The binder covered a two-part surface on its target, an MGMT family protein. One part was the N-terminal strand, whose exposed backbone was available for pairing. The other was a neighbouring patch of helices and a loop, rich in aromatic, leucine and arginine side chains.

Target sequence: MESHCDDFYERVYILVRQIPRGKVTTYGHIARALGLRSGARLVGWALNAARYRPDIPCHRVVNRRGELSGKMHFATPTLMRELLESEGVRVENDRVDLRRYLWIPPTL

Starting binder, a 123-residue nanobody: ELQLVESGGGLVQAGGSLTVSCAASGFTDGIIFMGWSRQAPGKERELVAMIQRDGKTEYADTVEGRFTISRDNAKNTLYLQMNSLKPEDTAMYYCVALVAIDEGGRERFLLYWGQGTQVTVSG

The two are predicted to dock like this:
């Protein structure tokens, strides 16, 4: 066995699809669930690539402070907040309260 | 098929320095970034440094200010210069690469890593 590989983006998408409506998770929690601590930036890249995948609820992924850091990748600057609010998630100043809304993905 | 071969690991005293290298061969055209991850026994893998195609770098908080990633594009070789080494830096160090490939009209993003090179920091 020379080198190893896996389909990292699809593994991210599998976890993101599992985030329940009305909950959020963070880039860091997804990265850790995939066994790659400090890989939050890679998760962000995978979600940016998912802009063509309407089945991937990218709006449910926020940064470690609960901020909607990915909002500028949506069709309008407010769409990410609107999607979260439509699911019952309270958003204040582009931030969600992780004590209330955080969902931690299972390890794959 | 991309191949990544690490080298340069070894035993070093705390406070010392070491450079590890990664030779990339095969399908290198699709590489989006390269980087270094590490894993100590009983611990999770940690992505400690990465460098994008355009040269932008990023470091984990645990190594920032002590480690420097660089790439020689002419030789397809990635380096990690590690300074001020601590016993907690002891780990197997893996070269990693994220590669975009097109399979039958579907773009896939594969994360490759090699067999690793052991870095042991004593004292």
């Amino acid at each position: 066995m020379e080198s190893h590989c896996d389909d990292f983006y699809e593994r991210v998408y599998i976890l993101v699809r599992q985030i329940p409506r009305g909950k959020v998770t963070t880039y860091g929690h997804i990265a850790r669930a995939l066994g790659l601590r400090s890989g939050a930036r890679l998760v962000g890249w995978a979600l940016n690539a998912a802009r063509y995948r309407p089945d991937i609820p990218c709006h449910r992924v926020v940064n470690r402070r609960g901020e909607l850091s990915g909002k500028m990748h949506f069709a309008t600057p407010t769409l990410m907040r609107e999607l979260l609010e439509s699911e019952g998630v309270r958003v204040e100043n582009d931030r969600v309260d992780l004590r209330r809304y955080l969902w931690i993905p299972p390890t794959l | 098929e991309l191949q990544l071969v690490e080298s340069g690991g070894g035993l070093v005293q705390a406070g010392g320095s070491l450079t590890v290298s990664c030779a990339a061969s095969g399908f290198t055209d699709g590489i989006i970034f390269m980087g270094w991850s590490r894993q100590a026994p009983g611990k999770e893998r940690e992505l400690v440094a990465m460098i994008q195609r355009d040269g932008k770098t990023e470091y984990a908080d645990t190594v920032e200010g002590r480690f420097t990633i660089s790439r020689d594009n002419a030789k397809n070789t990635l380096y990690l210069q590690m300074n001020s080494l601590k016993p907690e830096d002891t780990a197997m160090y893996y070269c990693v690469a994220l590669v975009a490939i097109d399979e039958g009209g579907r773009e896939r993003f594969l994360l490759y890593w090699g067999q690793g090179t052991q870095v042991t920091v004593s004292g």

Structures and rankings alike were computed rather than measured, reflecting a model's estimate of how well each interface would bind. Numbering ran sequentially along each chain, not by an antibody scheme.

In the starting model, binder F109 and L111 in CDR3 and framework W113 made backbone hydrogen bonds to target F8, D6 and H4, respectively. CDR1 and CDR2 met target R41, L42 and W45, while the framework reached target R32, L36 and R37. Each design was built from the best one so far, called the reference, and compared with it.

D29F replaced a CDR1 aspartate that had no lasting contact with the target. The design ranked about level with the reference, and the change was not kept. The phenylalanine also stayed clear of the target, which probably explained why swapping a charge for a ring mattered so little.

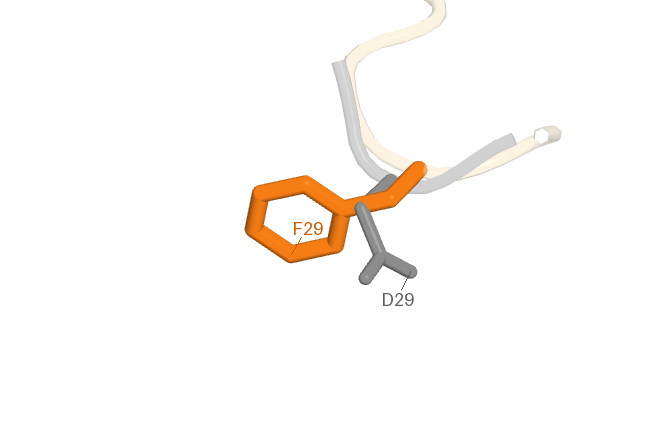
D29F, with the old side chain in gray and the new in orange; target residues, blue in the close-ups, were too distant to draw here. In every panel, a dashed line is a polar contact in that particular model; the text follows the consensus of the predictions, so the two can differ.

F33G+R108G removed a CDR1 ring that rested on target L42 and W45, along with a CDR3 arginine that formed a salt bridge to target D7. It ranked far worse. The model could not place the binder reliably. Lost packing, lost charge pairing and the flexibility of two glycines could all have contributed.

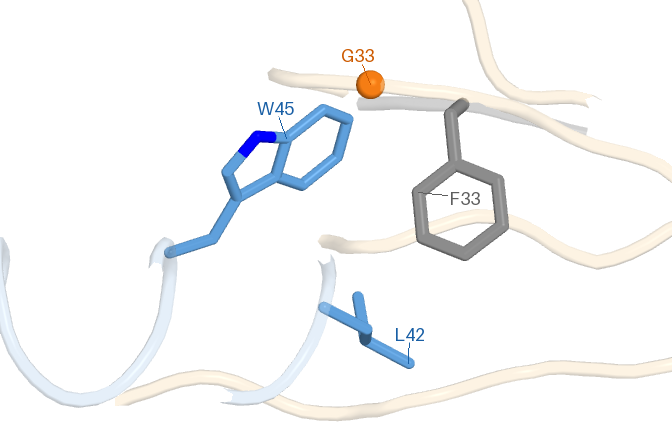
F33G beside target L42 and W45.

R108Y+F109V changed the arginine paired with target D7 and the adjacent CDR3 phenylalanine, which lay against target Y9 and bonded to the backbone of target F8. This pair ranked worse than the reference. The valine kept both contacts, but the new tyrosine only grazed target D7, and binder L98 lost touch with target Y9. A missing salt bridge and thinner packing were both plausible costs.

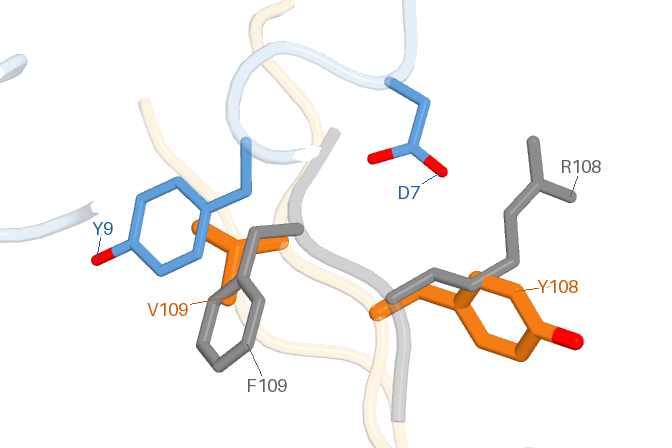
R108Y+F109V with target D7 and Y9.

Q52Y put an aromatic ring in place of a CDR2 glutamine that leaned on target W45. The result ranked worse, and no dependable binding geometry emerged. Tyrosine may have been too bulky for the space beside the tryptophan, though there were no reliable contacts to confirm this.

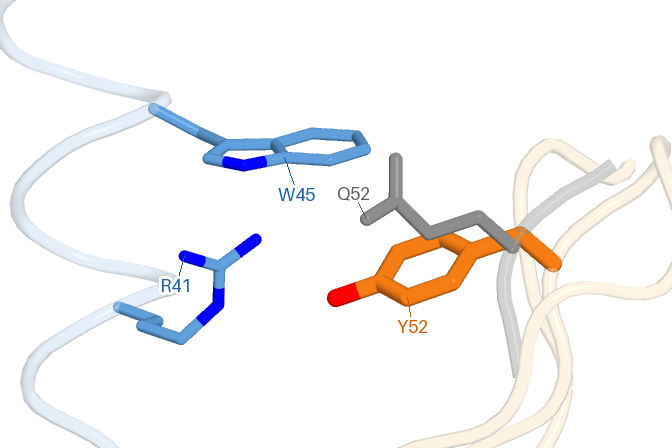
Q52Y near target R41 and W45.

F33W enlarged the CDR1 ring that sat against target L42 and W45. The design ranked far worse, with the binder's position left uncertain. Tryptophan offers more hydrophobic surface, but its rigid double ring needs room that this site probably lacked.

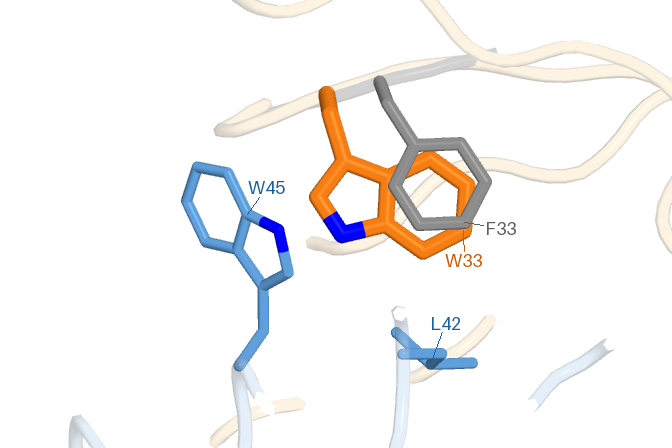
F33W with target L42 and W45.

F109L+L111V shrank two CDR3 residues that paired with the target backbone. The phenylalanine's side chain had touched target Y9, and the leucine's had touched target F8 and L42. Together the changes ranked far worse. No trustworthy complex was predicted, perhaps because the smaller side chains gave the paired strands too little hydrophobic support.

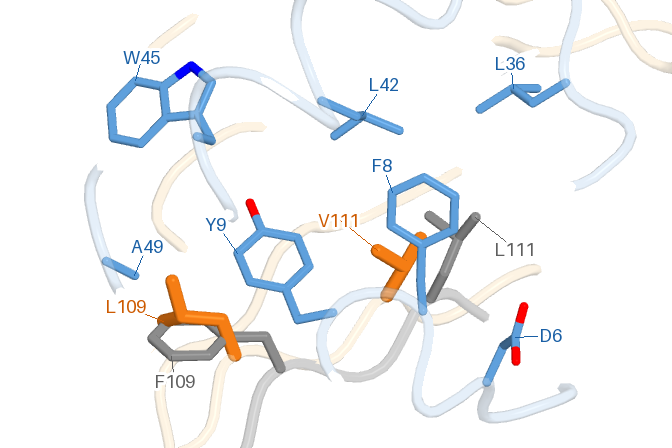
F109L+L111V among target D6, F8, Y9, L36, L42, W45 and A49.

R106S shortened a CDR3 arginine that only brushed target E10. Its rank was essentially unchanged, so the starting design remained the reference. The serine made no persistent target contact, and the fleeting charge pair it replaced had apparently been worth little.

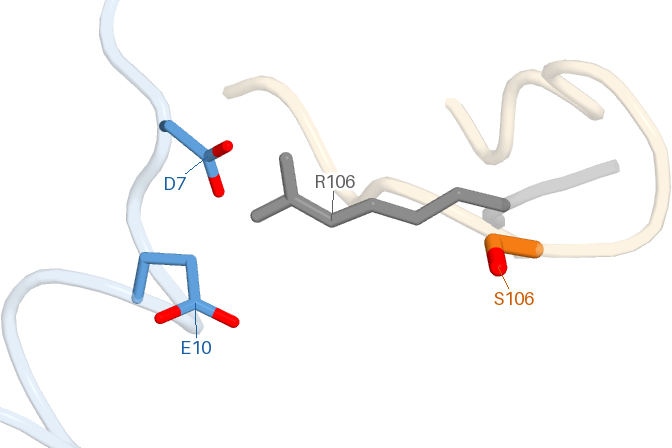
R106S near target D7 and E10.

M50H+L110R altered a CDR2 methionine lying across target R41 and W45 and a CDR3 leucine resting on target D7. The combination ranked worse. The histidine hardly reached target W45, the arginine merely skimmed target C5, D6 and D7, and binder L4 lost its backbone hydrogen bond to target S3. Two packing contacts seemed to have been given up with no salt bridge in return, despite the nearby aspartates.

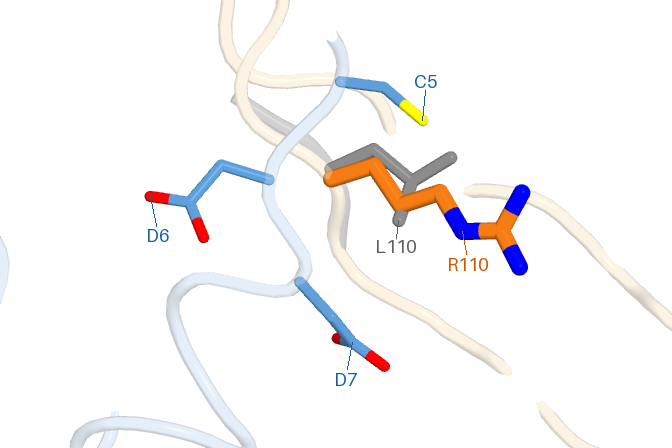
L110R alongside target C5, D6 and D7.

F33V placed a small, branched side chain where the CDR1 ring had contacted target L42 and W45. This design ranked better and became the reference. The valine still pressed on target W45 but no longer reached target L42. Read alongside the tryptophan result, this suggested that a compact hydrophobic group fitted the site more comfortably than a ring.

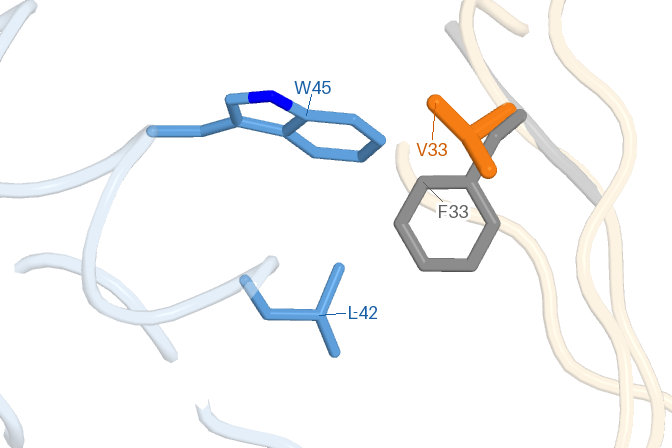
F33V next to target L42 and W45.

L111P changed the CDR3 leucine that, in the new reference, bonded to the backbone of target D6 and nestled against target F8. It ranked far worse, and the model found no convincing placement. Proline has no amide hydrogen to donate and restricts the backbone, so it probably disrupted the strand pairing.

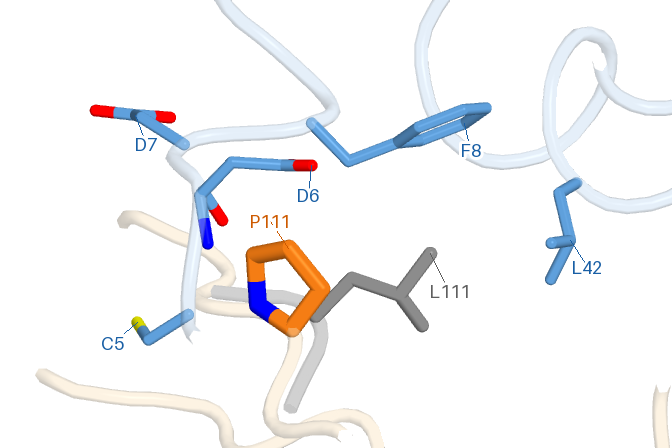
L111P laid onto the earlier design's pose, with target C5, D6, D7, F8 and L42.

A100R introduced a long, positive side chain at a CDR3 position with no stable target contact. The design ranked better, and the change was carried forward with F33V. The arginine found no steady partner on the target either, and binder M50 lost a contact with target L42. The contacts did not explain the gain.

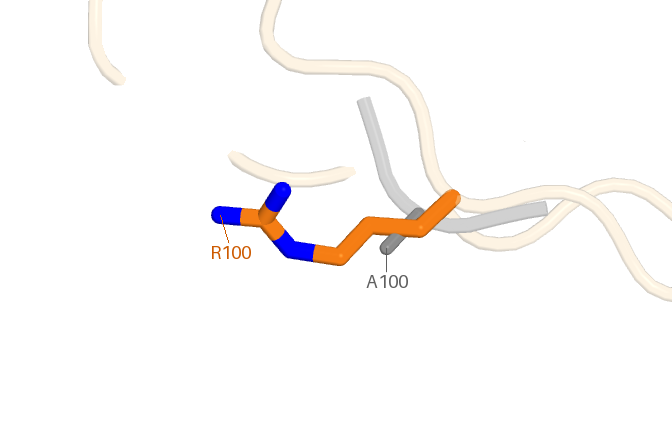
A100R, with no target residue near enough to draw.

F109V+L111V put valines at the CDR3 positions whose side chains met target Y9 and F8 and whose backbones bonded to target F8 and D6. Against the reference, it ranked far worse. Both valines still touched their aromatic partners, but binder V109 lost its backbone bond. Binder M50 and L98 picked up target L42, while the binder's own R106 and R53 came close together. Two short, branched side chains may have seated the strand poorly, as V109 had kept that bond when L111 was present.

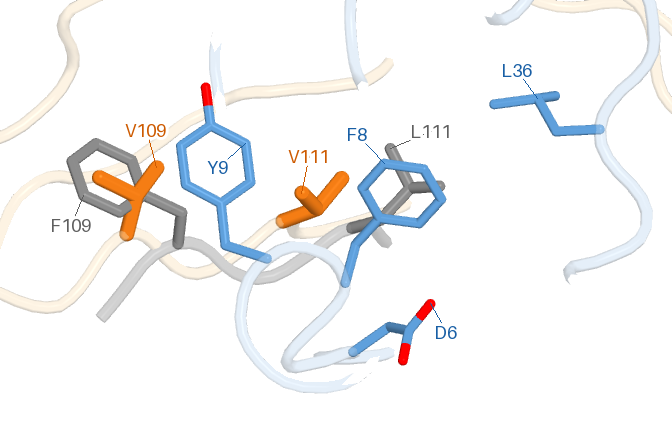
F109V+L111V with target D6, F8, Y9 and L36.

R108Y+L110V replaced two CDR3 residues that engaged target D7, one through a salt bridge and the other through packing. The design ranked worse. The tyrosine settled against target H4 and D7, the valine shifted to target D6, and binder F109 gained a backbone hydrogen bond to target D7. However, binder L111 and W113 lost their backbone bonds and binder Y112 left target C5. The strand appeared to have slipped, trading its regular pairing for less useful contacts.

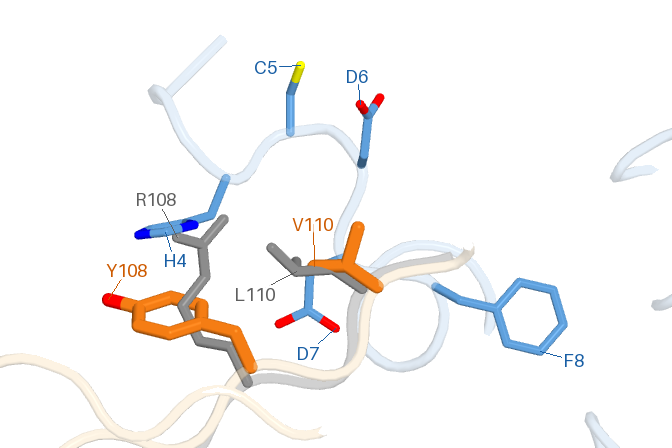
R108Y+L110V along target H4, C5, D6, D7 and F8.

L111N substituted a polar residue of similar size for the leucine that touched target F8 and paired with target D6. This single change ranked far worse and left the complex poorly defined. Asparagine can still make backbone bonds, so the likelier problems were an amide in a hydrophobic spot and its weaker preference for strands.

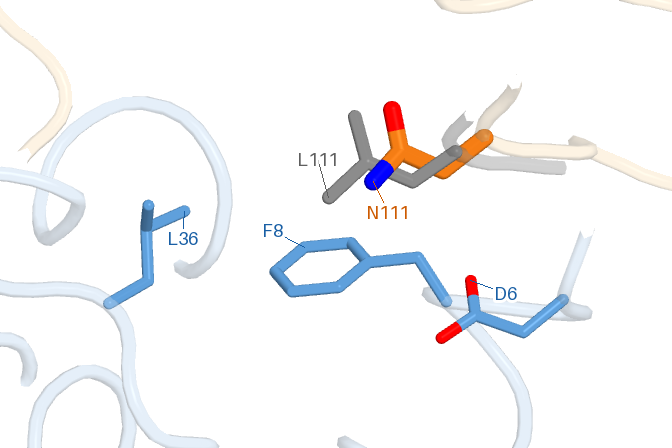
L111N with target D6, F8 and L36.

E58W+L111K changed a CDR2 glutamate that both lay against and formed a salt bridge with target R41, plus the same leucine at target D6 and F8. The pair ranked far worse. The tryptophan touched target R41 without pairing its charge, while the lysine preserved the leucine's contacts. Binder R106 and R53 again drew together. Either the lost salt bridge or a charge in the hydrophobic site could have outweighed the new packing of binder M50 on target L42 and binder W113 on target C5.

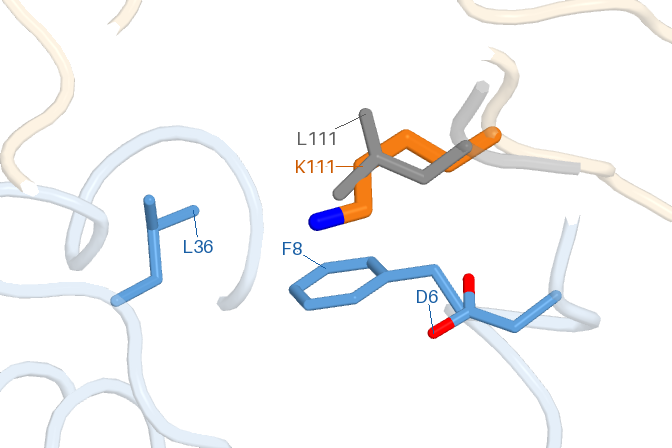
L111K beside target D6, F8 and L36.

Q52E+F109H altered the CDR2 glutamine on target W45 and the CDR3 phenylalanine that contacted target Y9 and the backbone of target F8. It ranked better and took over as the reference. The glutamate stayed on target W45 and added a salt bridge to target R41, and the histidine retained both of the phenylalanine's contacts. Binder M50, L98 and Q115 gained packing on target L42, F8 and E2, respectively, while binder L47 and E58 lost packing on target L42 and R41. The extra charge pair was an appealing explanation, but neither change was tested alone.

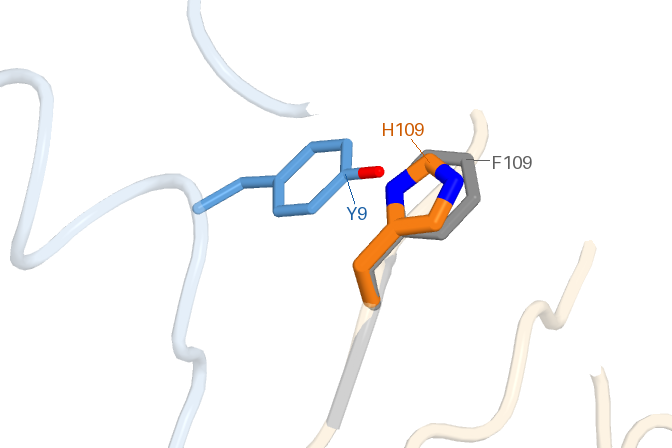
F109H against target Y9.

L111H brought a polar ring to the position where leucine rested on target F8 and bonded to the backbone of target D6. This design ranked worse and was not kept. The histidine held the backbone bond but leaned on target L36 instead of F8. Binder W113 gained contacts with target H4, C5 and D6, and binder Q115 stopped packing against target E2. Those gains apparently did not make up for losing the leucine's fit.

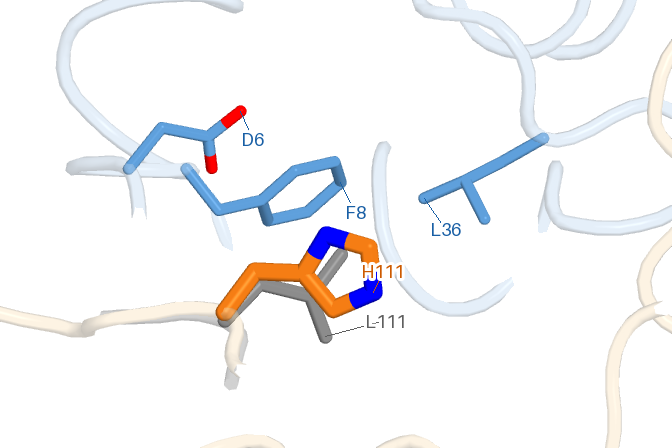
L111H among target D6, F8 and L36.

The best design overall carried F33V+Q52E+A100R+F109H. It ranked far better than the start, and its interface was predicted with confidence.

Final sequence: ELQLVESGGGLVQAGGSLTVSCAASGFTDGIIVMGWSRQAPGKERELVAMIERDGKTEYADTVEGRFTISRDNAKNTLYLQMNSLKPEDTAMYYCVALVRIDEGGRERHLLYWGQGTQVTVSG

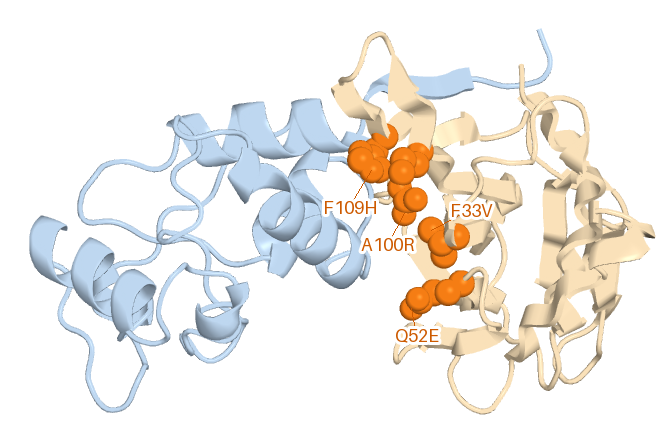
The whole final complex, with the target in pale blue, the binder in pale orange and the side chains of F33V+Q52E+A100R+F109H as orange spheres.

The predictions favored a binder that paired its backbone with target F8, D6 and H4 through positions 109, 111 and 113, while framework R45 and L47 bonded to the backbone of target R37. Leucine at binder position 111 was the clearest preference, since every design that replaced it ranked lower. At binder position 109 a ring, phenylalanine or histidine, suited target Y9, and the leading designs kept R108 and L110 against target D7, although all three positions were changed only in pairs.

Around target W45 and R41, the predictions favored a compact hydrophobic residue at binder position 33, with methionine at 50 and glutamates at 52 and 58 supported less directly by paired changes. Binder R100 helped for no visible reason, and the changes tried at binder positions 29 and 106 made little difference. The things to avoid were tryptophan at 33, tyrosine at 52, proline or polar side chains at 111, and combinations that gave up a salt bridge to target D7 or R41 or loosened the strand pairing.